Designing a minibinder against RsmD

Target, the Lactobacillus 16S rRNA (guanine(966)-N(2))-methyltransferase RsmD: MRIISGKYAKRNLFTLKSQKTRPTSDKVKESLFNSLGQFFAGGEVLDLYAGSGALGIEAVSRGCEHAVLNDVSRPACQIIRKNVDLTKEPDRFEVFTMPAKVALKVFADQERKFDLIFLDPPYAKQQMVKDMTALASLDLLKPGAKIVVETDEQTDLPPVAGFDLLKDHHMGKTIVRIYQRVE

Starting design, a 71-residue minibinder: MRRRRRGRGSPPERRRLREVKRRFYAVANEVAQLQQQMPEASEEVQEQFDALWAQLDAIANMLDRIEELLQ

Backbone model:
Amino acid sequence: MRIISGKYAKRNLFTLKSQKTRPTSDKVKESLFNSLGQFFAGGEVLDLYAGSGALGIEAVSRGCEHAVLNDVSRPACQIIRKNVDLTKEPDRFEVFTMPAKVALKVFADQERKFDLIFLDPPYAKQQMVKDMTALASLDLLKPGAKIVVETDEQTDLPPVAGFDLLKDHHMGKTIVRIYQRVE
Amino acid sequence: MRRRRRGRGSPPERRRLREVKRRFYAVANEVAQLQQQMPEASEEVQEQFDALWAQLDAIANMLDRIEELLQ
Repeated sequence: MRIISGKYAKRNLFTLKSQKTRPTSDKVKESLFNSLGQFFAGGEVLDLYAGSGALGIEAVSRGCEHAVLNDVSRPACQIIRKNVDLTKEPDRFEVFTMPAKVALKVFADQERKFDLIFLDPPYAKQQMVKDMTALASLDLLKPGAKIVVETDEQTDLPPVAGFDLLKDHHMGKTIVRIYQRVE
Repeated sequence: MRRRRRGRGSPPERRRLREVKRRFYAVANEVAQLQQQMPEASEEVQEQFDALWAQLDAIANMLDRIEELLQ
């Protein structure tokens, strides 16, 4: 897996051997960022189930200002830190090792707000809806914030109050949905 | 009185629970900051942080469940 575009382009990322989480392919990542905009003029990123950090790091490579990369798996966070080191810009990233639910509450206590959020929870669609609801209710979203949700092809997601579904990409066995906050 | 105790919290009780939760997450935030300052800690220390987060998550779920029952 590699960074596709931006200031970190072509750098090869480390990945977990165990594959406990589903990795985003380069093809899915390229299609996703084509839909979000090829490049960004700043913005704060949250990668809540970061894995290798690939999505959050790509967003910063393409112009986002800063990314918070969280994963409950300590081995995953070790990989994230190695990948952040490859950027040579450690000040653009923060790495946390927290359960996702607790992480959102901690980020609210820190008074953080995000422009772009990546969600790839390892379990059922109910967790995705809970995360989106929490992001809104905890005031973690800037106006116009976008949430990217990655699921397998069999997952059908209900409408989520406070969000419009902007895009629904079917990419082989993966569905990538982009939501935007309407409030 | 009995109706309110069995399935719903009063406004002061719900406010008190929100305060308990706020303080709980302030502590969780301090744990997160401490852990970030210790990326080179021994494997044994790192394993204790893993266990600690599992316990904090379980407590968070119990607090949410109590809040749900007080609605």

The site on the target centred on a strand (V95 to M98), the loop residue P99 and a helix bearing K101, V102, K105, V106, D109 and Q110, with R74 on another helix. It offered a hydrophobic patch bordered by positive charges, which the binder met with two helices. All structures here, and every gain, loss or tie, were computed rather than measured. Each variant was built on the best design so far, called the template.

1. The first variant combined Q33Y and Q36W in helix 1. Q33 had grazed the target's F96 and Q110, while Q36 lay against F96 and hydrogen-bonded to the V95 backbone. The template was predicted to remain by far the better binder. No reliable pose emerged, perhaps because two bulky rings could not fit beside the strand.

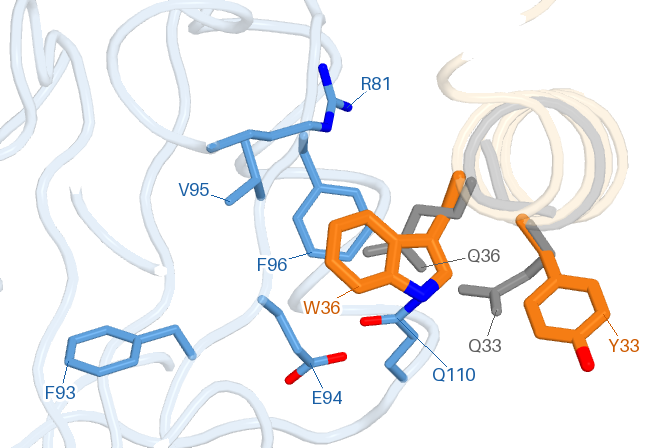
Q36W and Q33Y near target V95, F96 and Q110, with old side chains gray, new ones orange and target residues blue. Each close-up shows one of several predicted models, with close polar atoms joined by dashes; the description keeps to bonds found in a majority of the models.

2. L56W and N61D altered helix 2, where L56 had brushed the target's V102 and N61 had hydrogen-bonded to K101. The modelled interface was far worse than the template's. The binder could not be placed with confidence. Aspartate should suit a nearby lysine, so the large tryptophan was the likelier cause, though neither was tested alone.

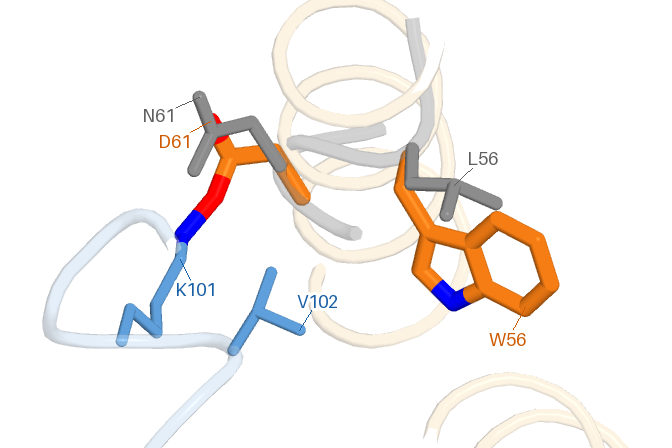
N61D and L56W beside target K101 and V102.

3. E43D and D50S changed the acids that formed salt bridges with the target's R74. Predicted binding stayed about level, and the template stood. D43 kept its bridge while S50 hardly reached R74, suggesting that the bridge from position 50 was dispensable.

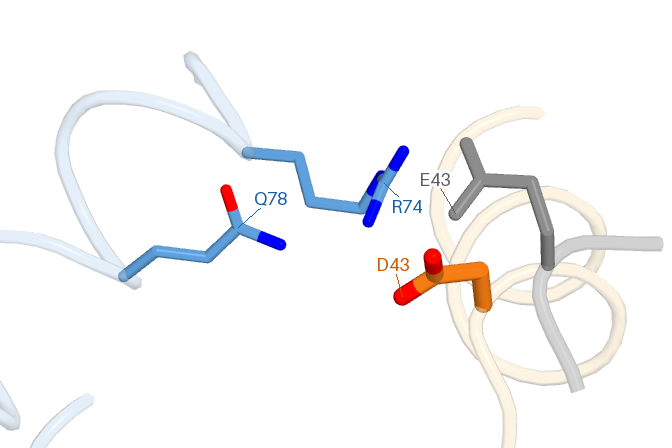
E43D with target R74 and Q78.

4. Y25Q replaced a ring resting on the target's V102 and K105, and N61Y replaced the amide bonded to K101. The pair was classed as strongly reducing predicted affinity. With no dependable pose, lost packing at 25 could not be separated from added bulk at 61.

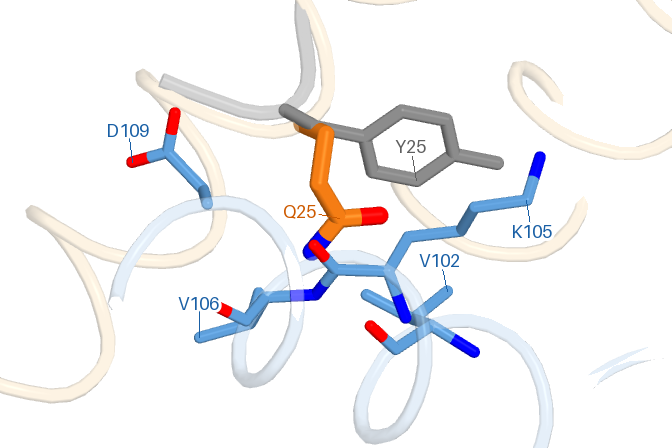
Y25Q, laid onto the template's pose, near target V102, K105 and D109.

5. Y25H changed the same ring, while D64K reversed a charge paired with the target's K101. The template was expected to bind far better. No convincing pose was found. Lysine at 64 would probably repel K101, and histidine offers less packing surface than tyrosine.

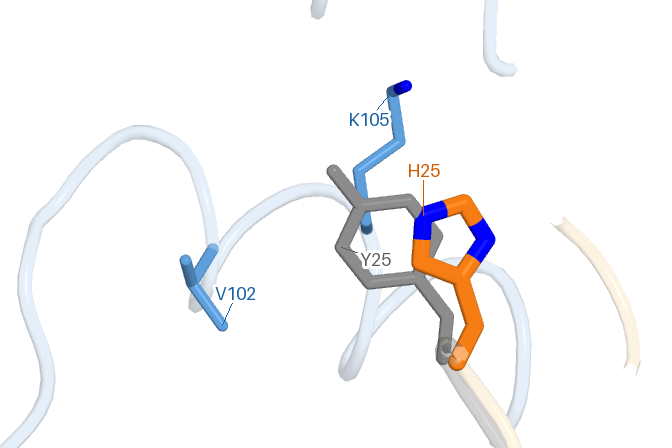
Y25H, laid onto the template's pose, near target V102 and K105.

6. Q46A shortened a side chain lying against the target's R74, and A60D put an acid where alanine had only skimmed K101 and V102. The computed interface was far better, and this variant became the template. A46 still touched R74, and D60 bridged both K101 and K105. The binder's Y25 and D64 also gained polar contacts with K105, although W53 lost a hydrogen bond to the T97 backbone. Matching the lysines' charge probably drove the gain, but A60D was not isolated.

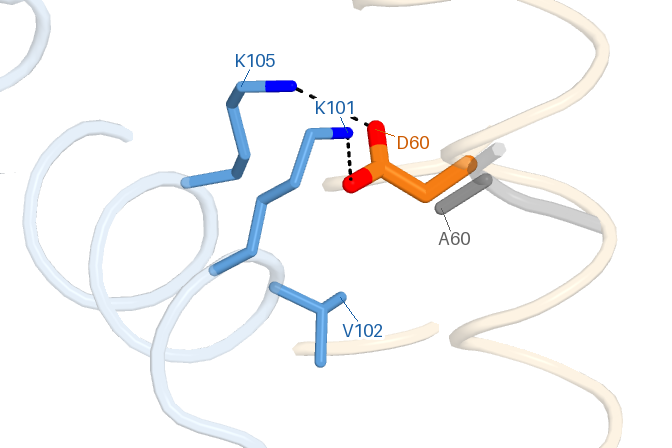
A60D with target K101, V102 and K105.

7. W53I and D57I came next. W53 had covered the target's M98, P99 and V102, and D57 had leaned on P99. Predicted binding dropped sharply. I57 reached P99, K101 and V102, but I53 retained only P99, and the binder's N29 and Q36 lost contacts too. Isoleucine was probably too small to replace the broad indole.

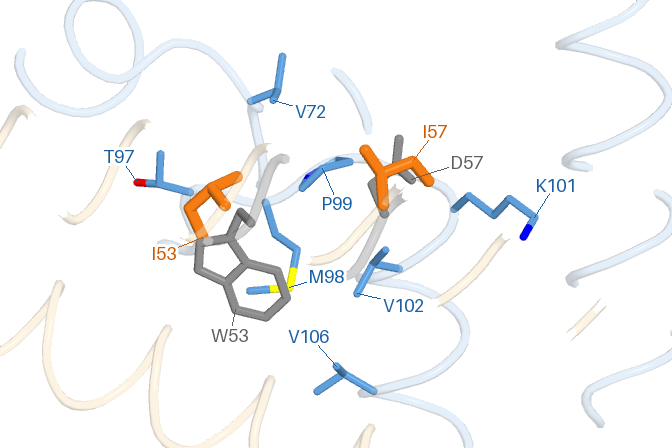
W53I and D57I over target M98, P99, K101 and V102.

8. D57N removed the charge beside the target's P99, and N61S shortened the hydrogen-bonding partner of K101. The variant was classed as roughly neutral for predicted affinity and was not kept. N57 touched P99 and V102, while S61 scarcely met K101. Neither the charge at 57 nor the bond from 61 seemed essential.

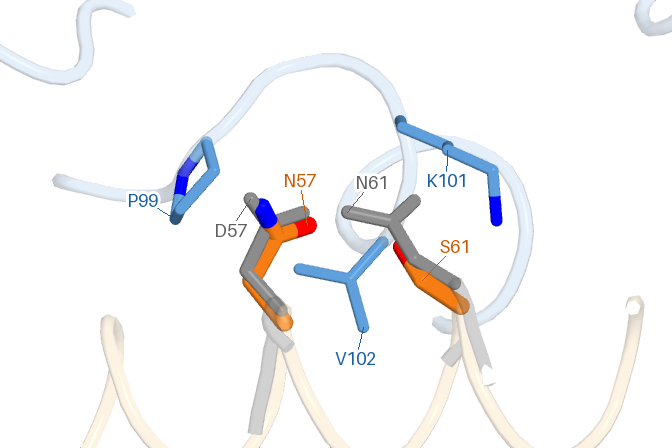
D57N and N61S near target P99, K101 and V102.

9. W53R replaced the ring over the target's M98, P99 and V102, and N61Y again replaced the amide at K101. The template was predicted to outperform this variant by a wide margin. No trustworthy pose resulted. Arginine would bring positive charge to a hydrophobic patch near lysines, though the tyrosine may also have contributed.

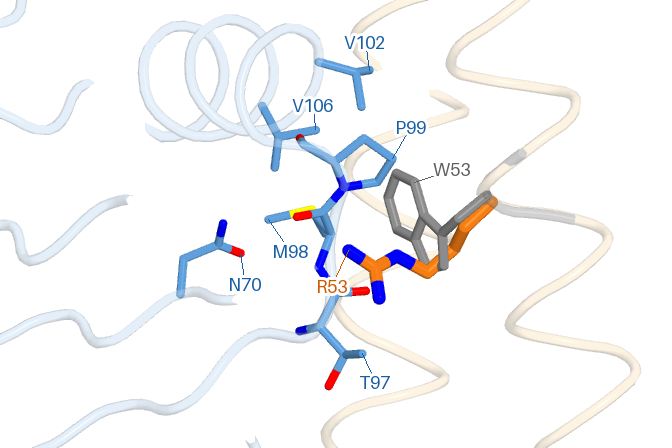
W53R, laid onto the template's pose, near target M98, P99 and V102.

10. Y25Q was paired with Q36V. Y25 had both packed against and hydrogen-bonded to the target's K105, while Q36 had held V95 and F96. The modelled interface was much poorer. The pose was uncertain, but valine's side chain cannot hydrogen-bond to a backbone, and glutamine lacks tyrosine's flat face.

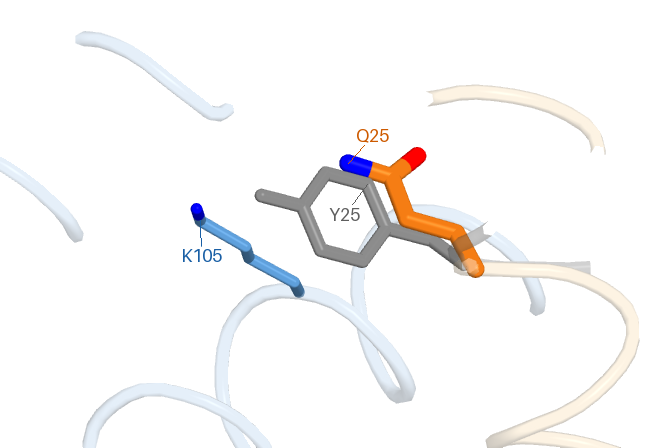
Y25Q beside target K105.

11. A28L enlarged a residue just within reach of the target's V106, and D57E lengthened the acid on P99. Predicted binding rose, making this variant the template. L28 and E57 both packed against V102, while the binder's A32 gained V106 and D60 gained V102. Y25 lost its hydrogen bond, but the binder's K21 no longer sat near the like-charged K105. Fuller burial of V102 plausibly explained the improvement.

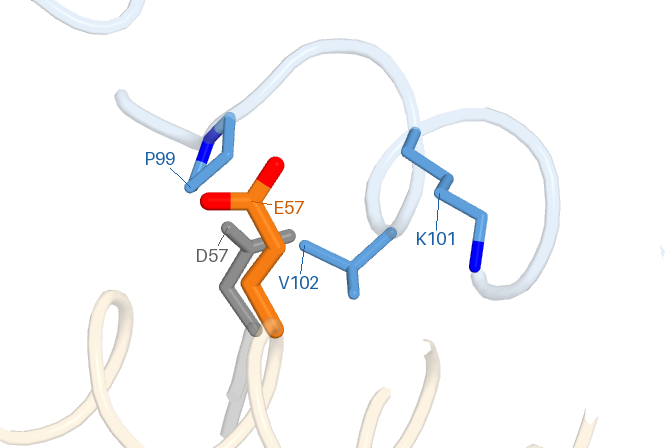
D57E with target P99, K101 and V102.

12. R23K changed a residue with no lasting target contact, and D50E lengthened an acid bridged to the target's R74. The pair was classed as about neutral for predicted affinity, leaving the template in place. K23 stayed clear and E50 only grazed R74, again suggesting that this bridge mattered little.

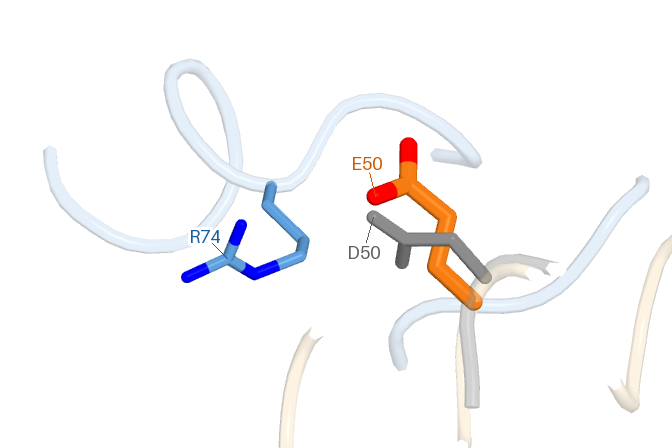
D50E beside target R74.

13. Y25Q replaced the ring on the target's K105, this time with Q36A trimming the contact to V95 and F96. The template was predicted to be much the stronger binder. Q25 lay against K105 and D109, but A36 made no stable contact, A32 left F96, and the binder's K21 again approached K105. Losing hold of the strand probably hurt, though Y25Q may have shared the blame.

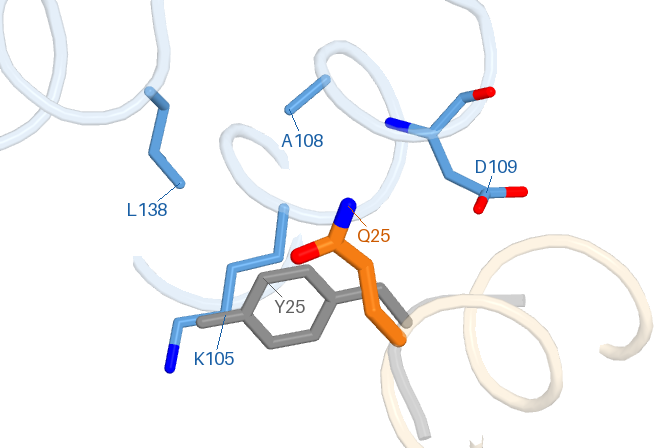
Y25Q near target K105, A108 and D109.

14. Q35K changed a residue that brushed the target's T97, and E57D shortened the acid on P99 and V102. The computed interface was worse. K35 found no lasting partner, while D57 still touched both residues. The contacts explained little, though extra positive charge or looser packing could have been responsible.

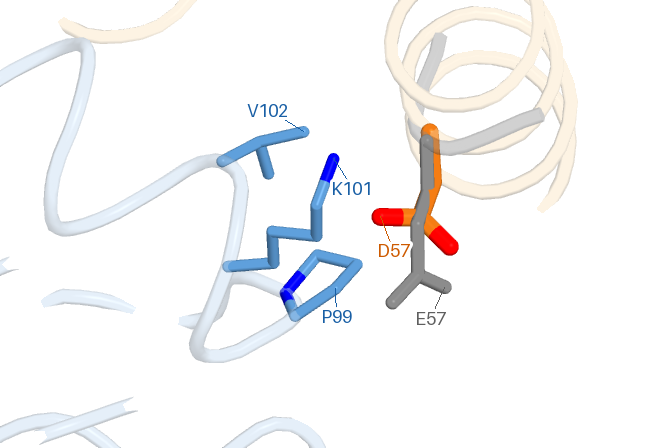
E57D with target P99, K101 and V102.

15. A26V enlarged a residue at the fringe of the target's D109, and A46S added a hydroxyl beside R74. Predicted binding held about steady, and the template was retained. Both positions kept their contacts, suggesting tolerance of small changes. The binder's A32 lost F96 at no evident cost.

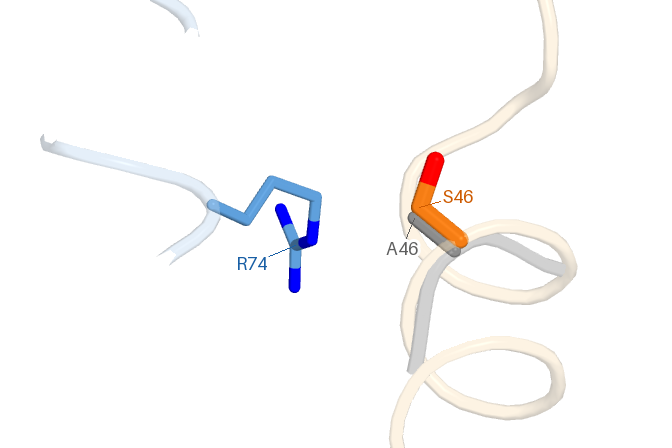
A46S beside target R74.

16. A32L enlarged the alanine against the target's F96 and V106, and D60P removed the acid that bridged K101 and K105 and touched V102. The variant was classed as greatly reducing predicted affinity. It had no credible pose. Proline would forfeit the salt bridges and probably distort helix 2, which obscured any effect of leucine.

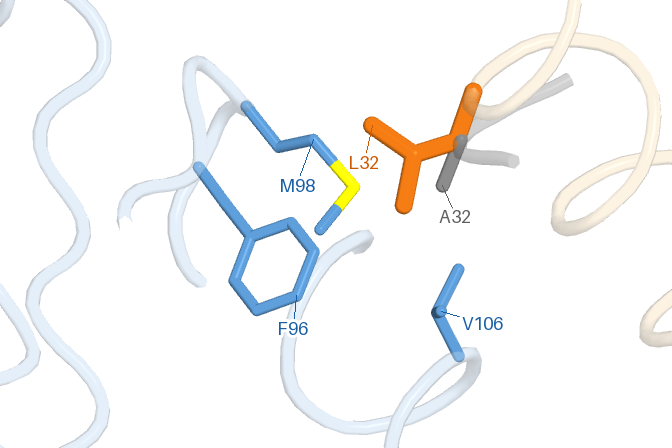
A32L among target F96, M98 and V106.

17. Q36N shortened the amide at the target's V95 and F96, and D50E again changed the acid at R74. The variant was predicted to roughly match the template and was not adopted. N36 kept the backbone hydrogen bond without packing on F96, and E50 lost R74. Set against the tryptophan, valine and alanine variants, this suggested that the hydrogen bond was what counted at 36.

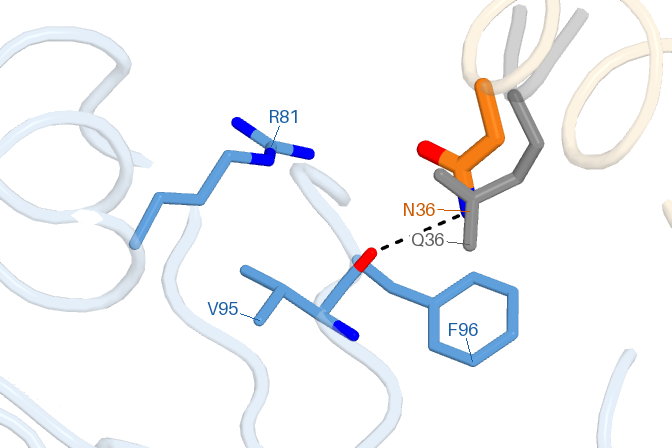
Q36N with target R81, V95 and F96.

18. A32M enlarged the residue on the target's F96 and V106, and L56Y enlarged one that skimmed V102. The modelled interface was worse than the template's. M32 traded V106 for M98, Y56 still hardly touched V102, and the binder's N29 lost packing on D109, although Y25 regained its bond to K105. The added bulk may have shifted helix 1.

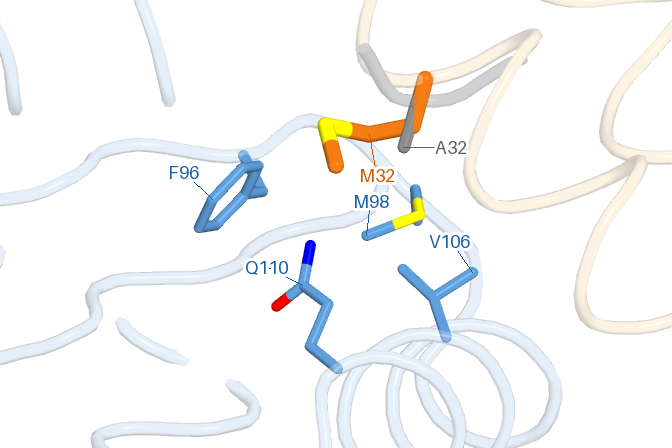
A32M among target F96, M98, V106 and Q110.

The best design was variant 11, carrying A28L, Q46A, D57E and A60D. It had a confidently modelled interface and was predicted to bind far better than the starting design.

Final sequence: MRRRRRGRGSPPERRRLREVKRRFYAVLNEVAQLQQQMPEASEEVAEQFDALWAQLEAIDNMLDRIEELLQ

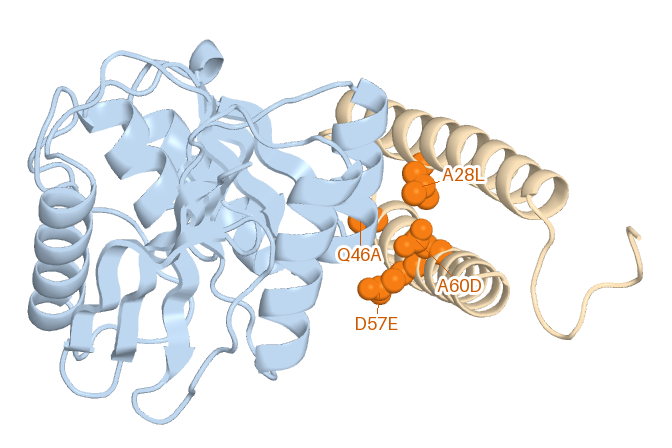
The final complex, with the target pale blue, the binder pale orange and side chains that differ from the start as orange spheres.

Overall, the predictions favored covering the target's M98, P99 and V102 with the binder's W53, flanked by leucine at 28 and glutamate at 57, and meeting K101 and K105 with acids at 60 and 64. Along helix 1 they favored tyrosine at 25 against K105, a small residue at 32, and an amide at 36 bonded to the V95 backbone. N29, never mutated, hydrogen-bonded to D109 and Q110. Near R74 an acid at 43 kept its bridge, while positions 46 and 50 were forgiving.

The predictions disfavored replacing Y25 or W53, losing the amide at 36, adding bulk at 32, 56 or 61, and placing positive charge near the target's lysines or proline in helix 2. Because the mutations came in pairs, these single-position preferences remained inferences.